# Reading a nanobody's interface with FliS

The binder covers a patch of the flagellar protein FliS made of two helical stretches and the loop that ends the target chain. It is a nanobody, numbered sequentially along its chain, as is the target.

Target sequence: MTENYIRDYMRLAYQEAVNVQRLFVDAMKSTGVKERLWAHLDAFQRNVNTMNEFMYHTSEVENAAQYVKFLEQAKLFRQLVDEKLKNHSYTKSDRDKIYDAVMALDSAMPLAL

Starting nanobody: QVQLQESGGGLVQAGGSLRLSCAASGSDLYINEMGWYRQAPGKEREFVAAIKRSGSTEYADSVKGRFTISRDNAKNTVYLQMNSLKPEDTAVYYCAVEDAFRGGRIYWGQGTQVTVSS

Computed backbone of the complex, before any changes:
């Protein structure tokens, strides 16, 4: 039951990371889009924090190692996005790095099927 | 809503090969995971293979080394290459997908028949 909450918040965080990735290109061209990206990044962080709180208060989680890996990748994802937003620049390399970071989150998630 | 179009099933001799395809379509679609299940008459539906957007894969033990799952993220399409087919592989094969933006809901195809004759 509680692991369902951990998984649900992980999925919500991942969804927000995908939203950030999708907006990244346009955020470099528009202040309005950048504000939307920040809102999604905030939501990402809130969902990660909530996931982590459930992990802390829950004993015996079946997929604990994978959830810990996801939280580690989430920290790296946040750091990367923060860095790229500060630069106020866009390159193909920056887009590719954000994409790779989202794929690292995906790779850390337990299978749904 | 997500629509799935399966293809590639049919009748094949033991030792032969088939390639299944399943294309997902829908508005604002971001497919995390795609996979295949199968169900033989009188049996429970069983997992065959899955692939994540990242490329990570999993296979049922009964098909490892013979089946290969792959995907084309641009087309939202998953493929199952089935080699060295055995009569025991005879089943209805179902495509399954998980969309990132629909709460982790799993969508199922209509199924495609694979029949392996000896």
């Amino acid at each position: 039951m509680t692991e369902n909450y951990i998984r649900d918040y992980m999925r919500l965080a991942y969804q927000e990371a995908v939203n950030v990735q999708r907006l990244f290109v346009d955020a470099m061209k528009s202040t309005g889009v950048k504000e939307r990206l920040w809102a999604h990044l905030d939501a990402f962080q809130r969902n990660v924090n909530t996931m982590n709180e459930f992990m802390y208060h829950t004993s015996e989680v079946e997929n604990a190692a994978q959830y810990v890996k996801f939280l580690e990748q989430a920290k790296l994802f946040r750091q990367l996005v923060d860095e790229k937003l500060k630069n106020h620049s866009y390159t193909k390399s920056d887009r590719d790095k954000i994409y790779d970071a989202v794929m690292a989150l995906d790779s850390a998630m337990p299978l749904a099927l | 809503q997500v629509q799935l179009q399966e293809s590639g099933g049919g009748l094949v001799q033991a030792g032969g090969s088939l390639r299944l395809s399943c294309a997902a379509s829908g508005s604002d679609l971001y497919i995390n995971e795609m996979g295949w299940y199968r169900q033989a008459p009188g049996k429970e539906r069983e997992f065959v293979a899955a692939i994540k957007r990242s490329g990570s894969t999993e296979y049922a033990d009964s098909v490892k080394g013979r089946f290969t799952i792959s995907r084309d993220n641009a087309k939202n399409t998953v493929y199952l290459q089935m080699n060295s087919l055995k009569p025991e592989d005879t089943a209805v094969y179902y495509c399954a997908v998980e969309d990132a933006f629909r709460g982790g809901r799993i969508y199922w195809g209509q199924g495609t028949q694979v029949t392996v004759s000896s």

Every structure and binding effect here comes from prediction, and none from measurement. All swaps are in the binder, and each candidate is built on and compared with the current lead, initially the starting design.

## A100Y/R102N

How does A100Y/R102N change binding? It erodes predicted binding. In CDR3, A100 grazes the target's Y14 and Q15, while R102 has no lasting partner. The candidate cannot be placed reliably, so its contacts offer no explanation.

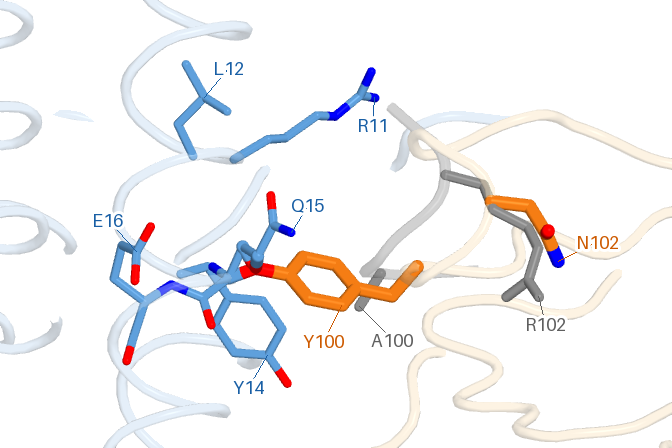
A100Y/R102N near target R11, Y14 and Q15, with old side chains gray, new ones orange and target residues blue. These views use one predicted model apiece and draw its polar contacts as dashes; the text counts only contacts that most of the models share.

## E33A/A100Y

So if I introduce E33A/A100Y, does binding go down? Yes, predicted binding drops, and the pose is uncertain. CDR1's E33 lies along target L111 to L113, hydrogen-bonding to the backbone of A112 and L113. Alanine's side chain cannot make such bonds, though the tyrosine may also contribute.

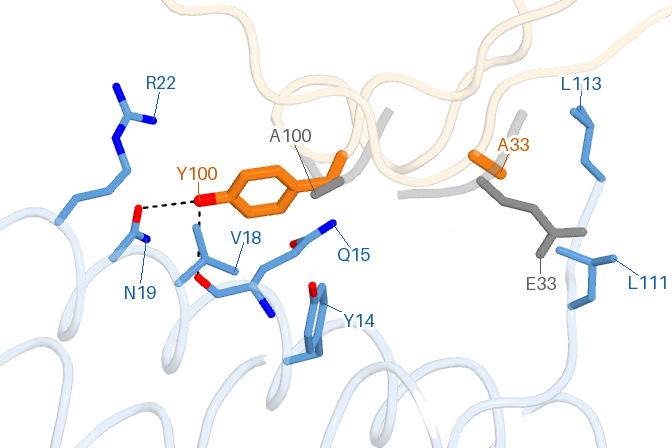
E33A/A100Y with target Y14, Q15, L111 and L113.

## Y30V/N32L

How would Y30V/N32L change engagement with the target? It weakens modelled engagement. In CDR1, Y30 rests on target V18, and N32 brushes target Y14 and D106. Valine's shorter reach may matter, but no dependable pose emerges to show it.

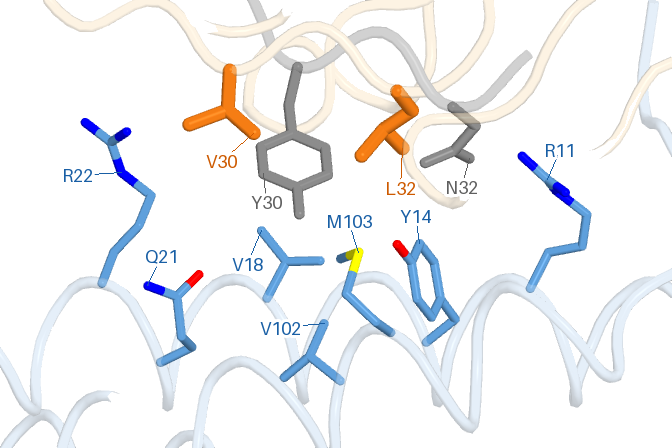
Y30V/N32L near target Y14, V18 and R22.

## S54N

What does S54N do to binding? It severely erodes predicted binding. CDR2's S54 nestles against target M103 and D106, hydrogen-bonding to D106 through both backbone and side chain. The new pose is unresolved, but asparagine is plausibly too large here.

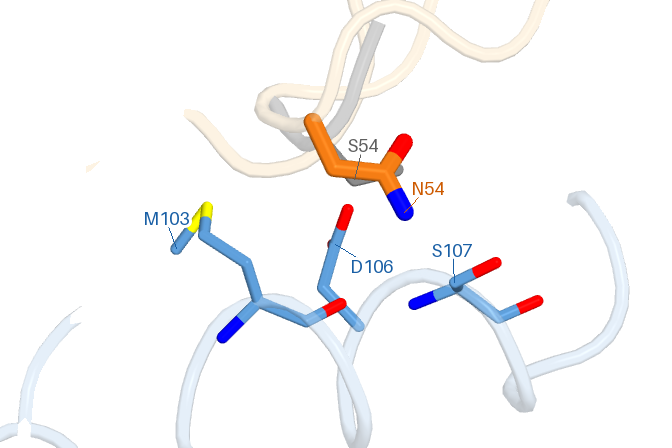
S54N laid onto the earlier design's pose, with target M103, D106 and S107.

## E33R/A50F

Does binding go down with E33R/A50F? Yes, it is predicted to fall, with no trustworthy pose. E33 and CDR2's A50 both meet the target's terminal L113. Reversing a charge and adding a ring could each disturb that fit.

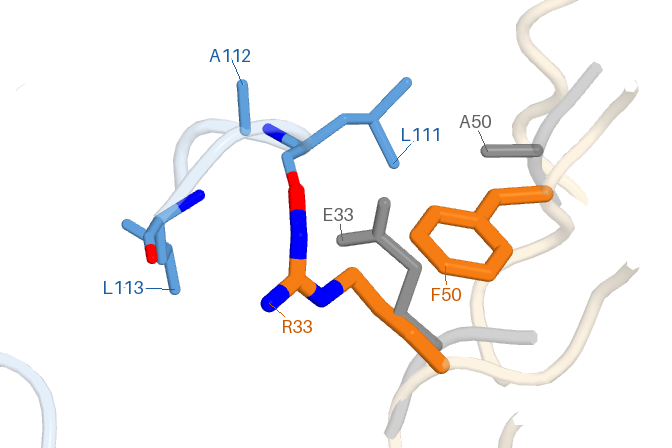
E33R/A50F beside target L111, A112 and L113.

## A100L

How would A100L change engagement? It strengthens computed engagement. Where alanine only grazed the helix, leucine sits against target Y14, Q15 and V18, and its backbone hydrogen-bonds to Q15. Better nonpolar coverage apparently outweighs binder F101 losing touch with target R22. This becomes the current lead.

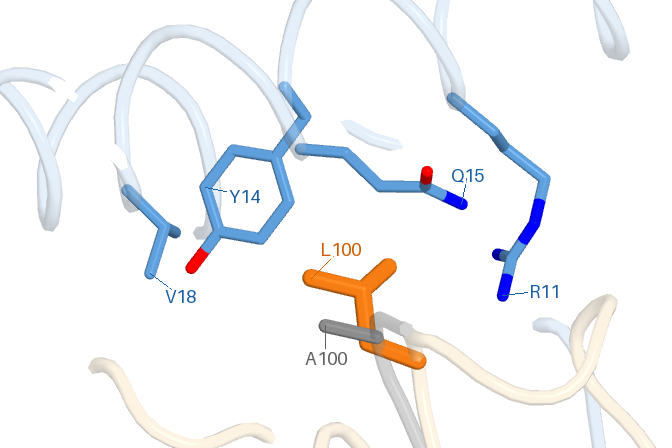
A100L against target Y14, Q15 and V18.

## R53L/R105K

How does R53L/R105K affect binding? It boosts predicted binding, and both swaps carry forward. CDR2 position 53 touches target M103 before and after, while CDR3 position 105 has no steady partner either way. Leucine may suit the greasy methionine better, but the contacts neither explain the gain nor separate the swaps.

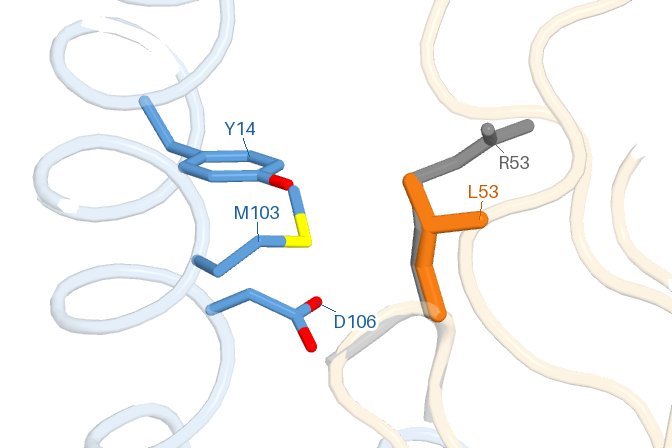
R53L near target Y14, M103 and D106.

## F101L

If I introduce F101L, does binding go down? Yes, predicted binding drops sharply, and the pose becomes unreliable. CDR3's F101 covers target Q15 and V18. Leucine is also hydrophobic, so the ring's broad, flat face probably matters.

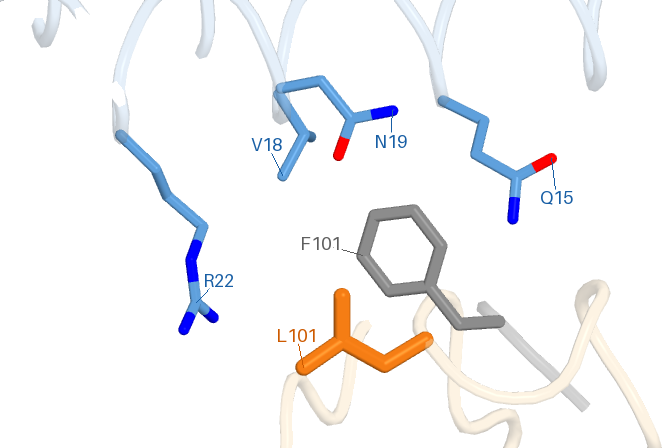
F101L with target Q15, V18, N19 and R22.

## L100F/G104S

How would L100F/G104S change engagement? It greatly weakens modelled engagement. F100 keeps target Y14 and Q15 and reaches R11, but loses the backbone hydrogen bond to Q15. S104 hydrogen-bonds to target R11, which glycine only skimmed. Either a bulky ring or the loss of glycine's flexibility might strain CDR3.

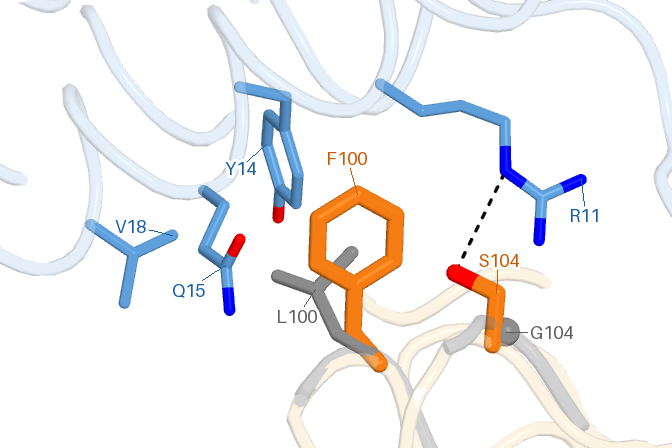
L100F/G104S near target R11, Y14 and Q15.

## K52R/F101Y

What happens to binding with K52R/F101Y? Predicted binding erodes badly, leaving no clear pose. CDR2's K52 hydrogen-bonds to the target backbone at D106, S107 and M109, an arrangement arginine's wider tip may not fit. Tyrosine also adds a hydroxyl to the ring covering target Q15 and V18, so the cause is ambiguous.

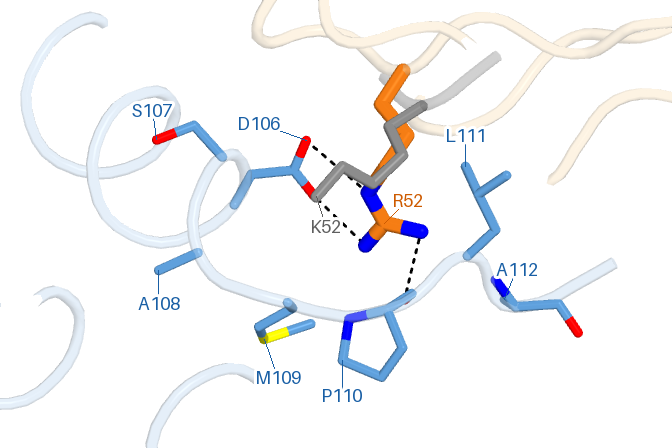
K52R beside target D106 through A112.

## Y30V/A50Y

Does Y30V/A50Y bring binding down? Yes, steeply in the prediction, and placement is doubtful. Valine gives up the ring that now hydrogen-bonds to target Y14 and leans on V18. Tyrosine at 50 may crowd target L111 and L113, which alanine only just reaches.

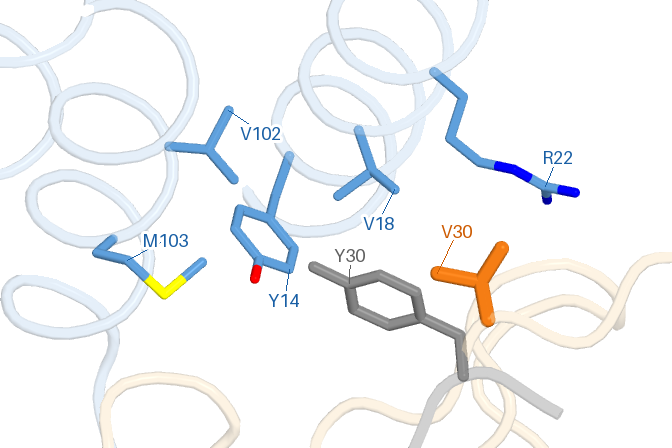
Y30V near target Y14, V18 and R22.

## A96P

How would A96P change engagement? It leaves computed engagement about unchanged. At the base of CDR3, proline touches target L113 just as alanine does, suggesting that either compact, nonpolar residue serves. The current lead keeps alanine.

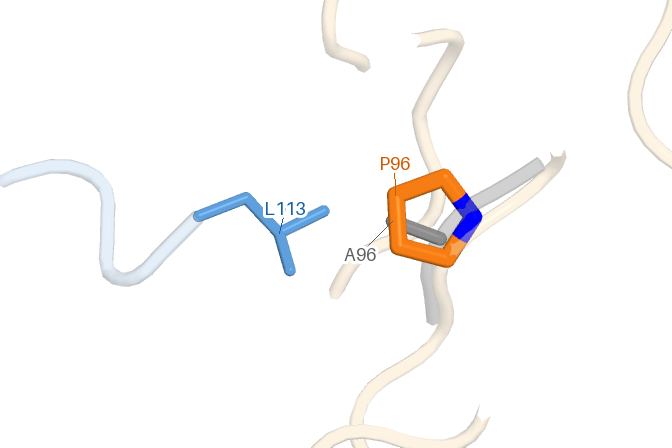
A96P beside target L113.

## F101S

How does F101S alter binding? It heavily erodes predicted binding, and no pose is convincing. Small, polar serine offers little to cover target Q15 and V18. As with leucine, losing the ring is the likely cost.

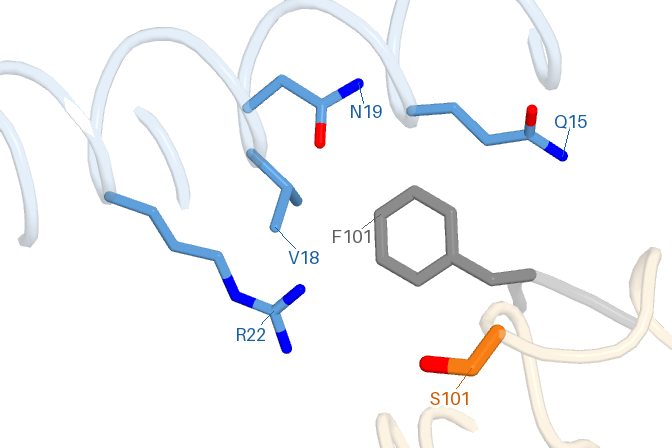
F101S laid onto the earlier design's pose, with target Q15, V18, N19 and R22.

## L100V

So if I introduce L100V, does binding go down? No, predicted binding holds roughly steady. Valine keeps the contacts with target Y14 and Q15, including the backbone hydrogen bond, although binder Y30 loses its bond to Y14. A smaller branched side chain seems sufficient, but leucine stays.

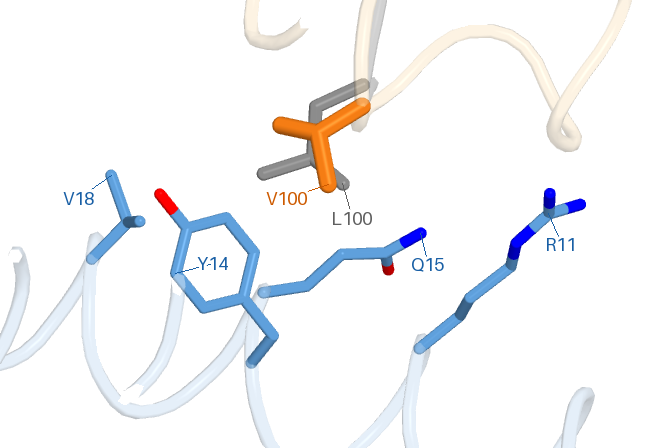
L100V against target Y14, Q15 and V18.

## N32E/E58G

How would N32E/E58G change engagement? It strengthens modelled engagement, giving a new current lead. N32 only brushed target R11 and D106, whereas E32 lies against Y14 and M109, despite the like charge of D106 nearby. In CDR2, glycine gives up most of E58's contact with target L111.

Binder F47 and A50 now settle against target L113, and K52 gains contact with M109 while losing its bond to the S107 backbone. The target's loop may be seated better, though neither swap can take sole credit.

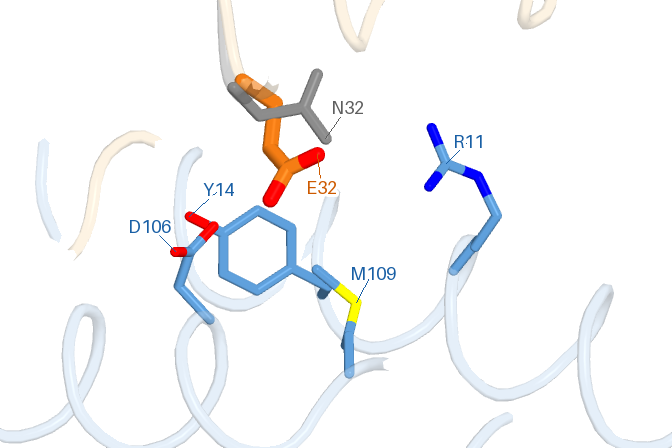
N32E among target R11, Y14, D106 and M109.

## Y30S/E98I

What does Y30S/E98I do to binding? It erodes predicted binding. Serine abandons target Y14 and V18 for a hydrogen bond to R22. In CDR3, isoleucine trades E98's salt bridge with target R11 for contact with A112 and L113. Binder E32 now pairs with R11, but the replacements apparently fall short.

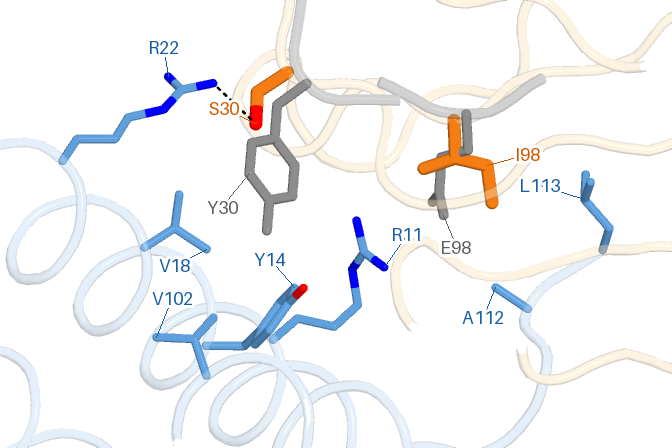
Y30S/E98I with target R11, Y14, V18, R22, A112 and L113.

## S54T

Does binding go down with S54T? Yes, predicted binding plunges. Threonine keeps the side-chain hydrogen bond to target D106 but loses the backbone one, along with contact with S107. Binder S56 also loses its bond to S107, and a new salt bridge from binder K52 to D106 does not compensate. As with asparagine, extra bulk seems to be the problem.

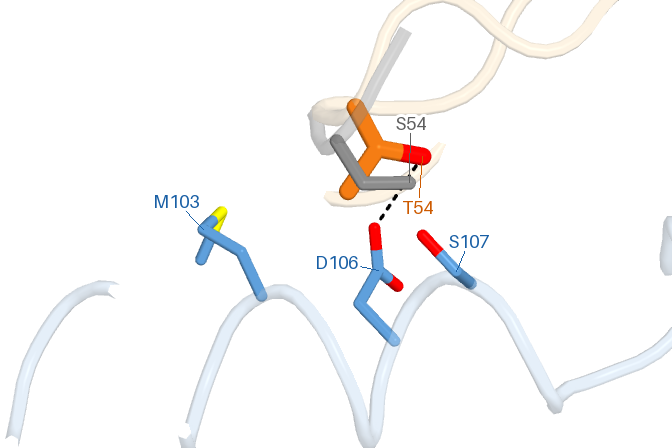
S54T beside target M103, D106 and S107.

## E32L/F101L

How would E32L/F101L change engagement? It markedly weakens computed engagement. L32 removes the like-charge pairing with target D106 and keeps Y14, but loses M109. L101 merely skims target Q15 and R22, where the ring covered Q15, V18 and N19. Binder Y30 also leaves Y14. F101L was very costly alone, so it could account for this result.

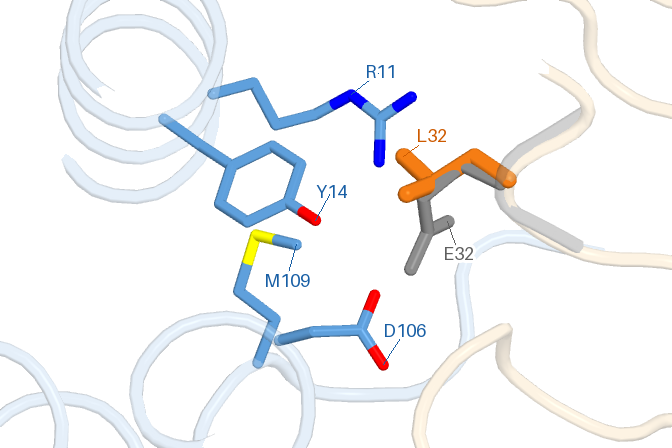
E32L among target R11, Y14, D106 and M109.

## M34Y/G58A

How does M34Y/G58A change binding? It erodes predicted binding. CDR1 position 34 loses its faint touch on target L113, while position 58 still grazes L111. Binder Y30 parts from target Y14, and framework Y37 from L113. Position 34 usually faces into the nanobody, so tyrosine might displace CDR1, though alanine's share is unknown.

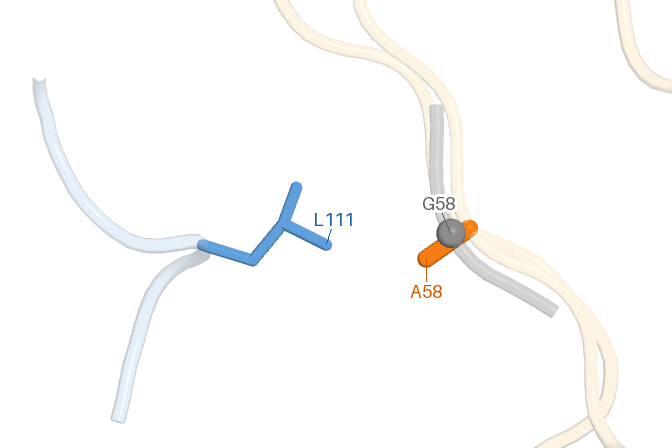
G58A near target L111.

## What FliS wants from a binder

The best design carries N32E/R53L/E58G/A100L/R105K. It is predicted to bind far better than the start, with a confidently modelled interface.

Final sequence: QVQLQESGGGLVQAGGSLRLSCAASGSDLYIEEMGWYRQAPGKEREFVAAIKLSGSTGYADSVKGRFTISRDNAKNTVYLQMNSLKPEDTAVYYCAVEDLFRGGKIYWGQGTQVTVSS

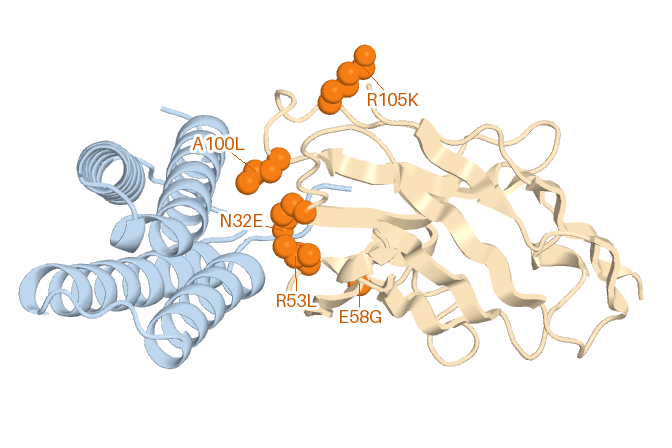
The whole final complex, target pale blue and binder pale orange, with side chains that differ from the start as orange spheres.

Against the target's Y14, Q15 and V18, the predictions favor leucine or valine at binder position 100 and phenylalanine at 101. Tyrosine at 30 and the salt bridge from E98 to target R11 also look worth keeping, though they were changed only in pairs.

Around target M103 to M109, the favored arrangement has a small serine at 54, lysine at 52 bonding to the backbone, and L53 against M103. E32 bridges target Y14 and M109, its benefit seen only together with G58. At the target's tip, E33 bonds to the backbone while binder Y37, F47, A50, A96 and I106 surround L113.

The predictions most clearly discourage enlarging S54 or removing the F101 ring. Aromatics at 50 or 100 also fare poorly, always in company with another swap. This surface appears to reward close fit and preserved backbone hydrogen bonds more than added bulk.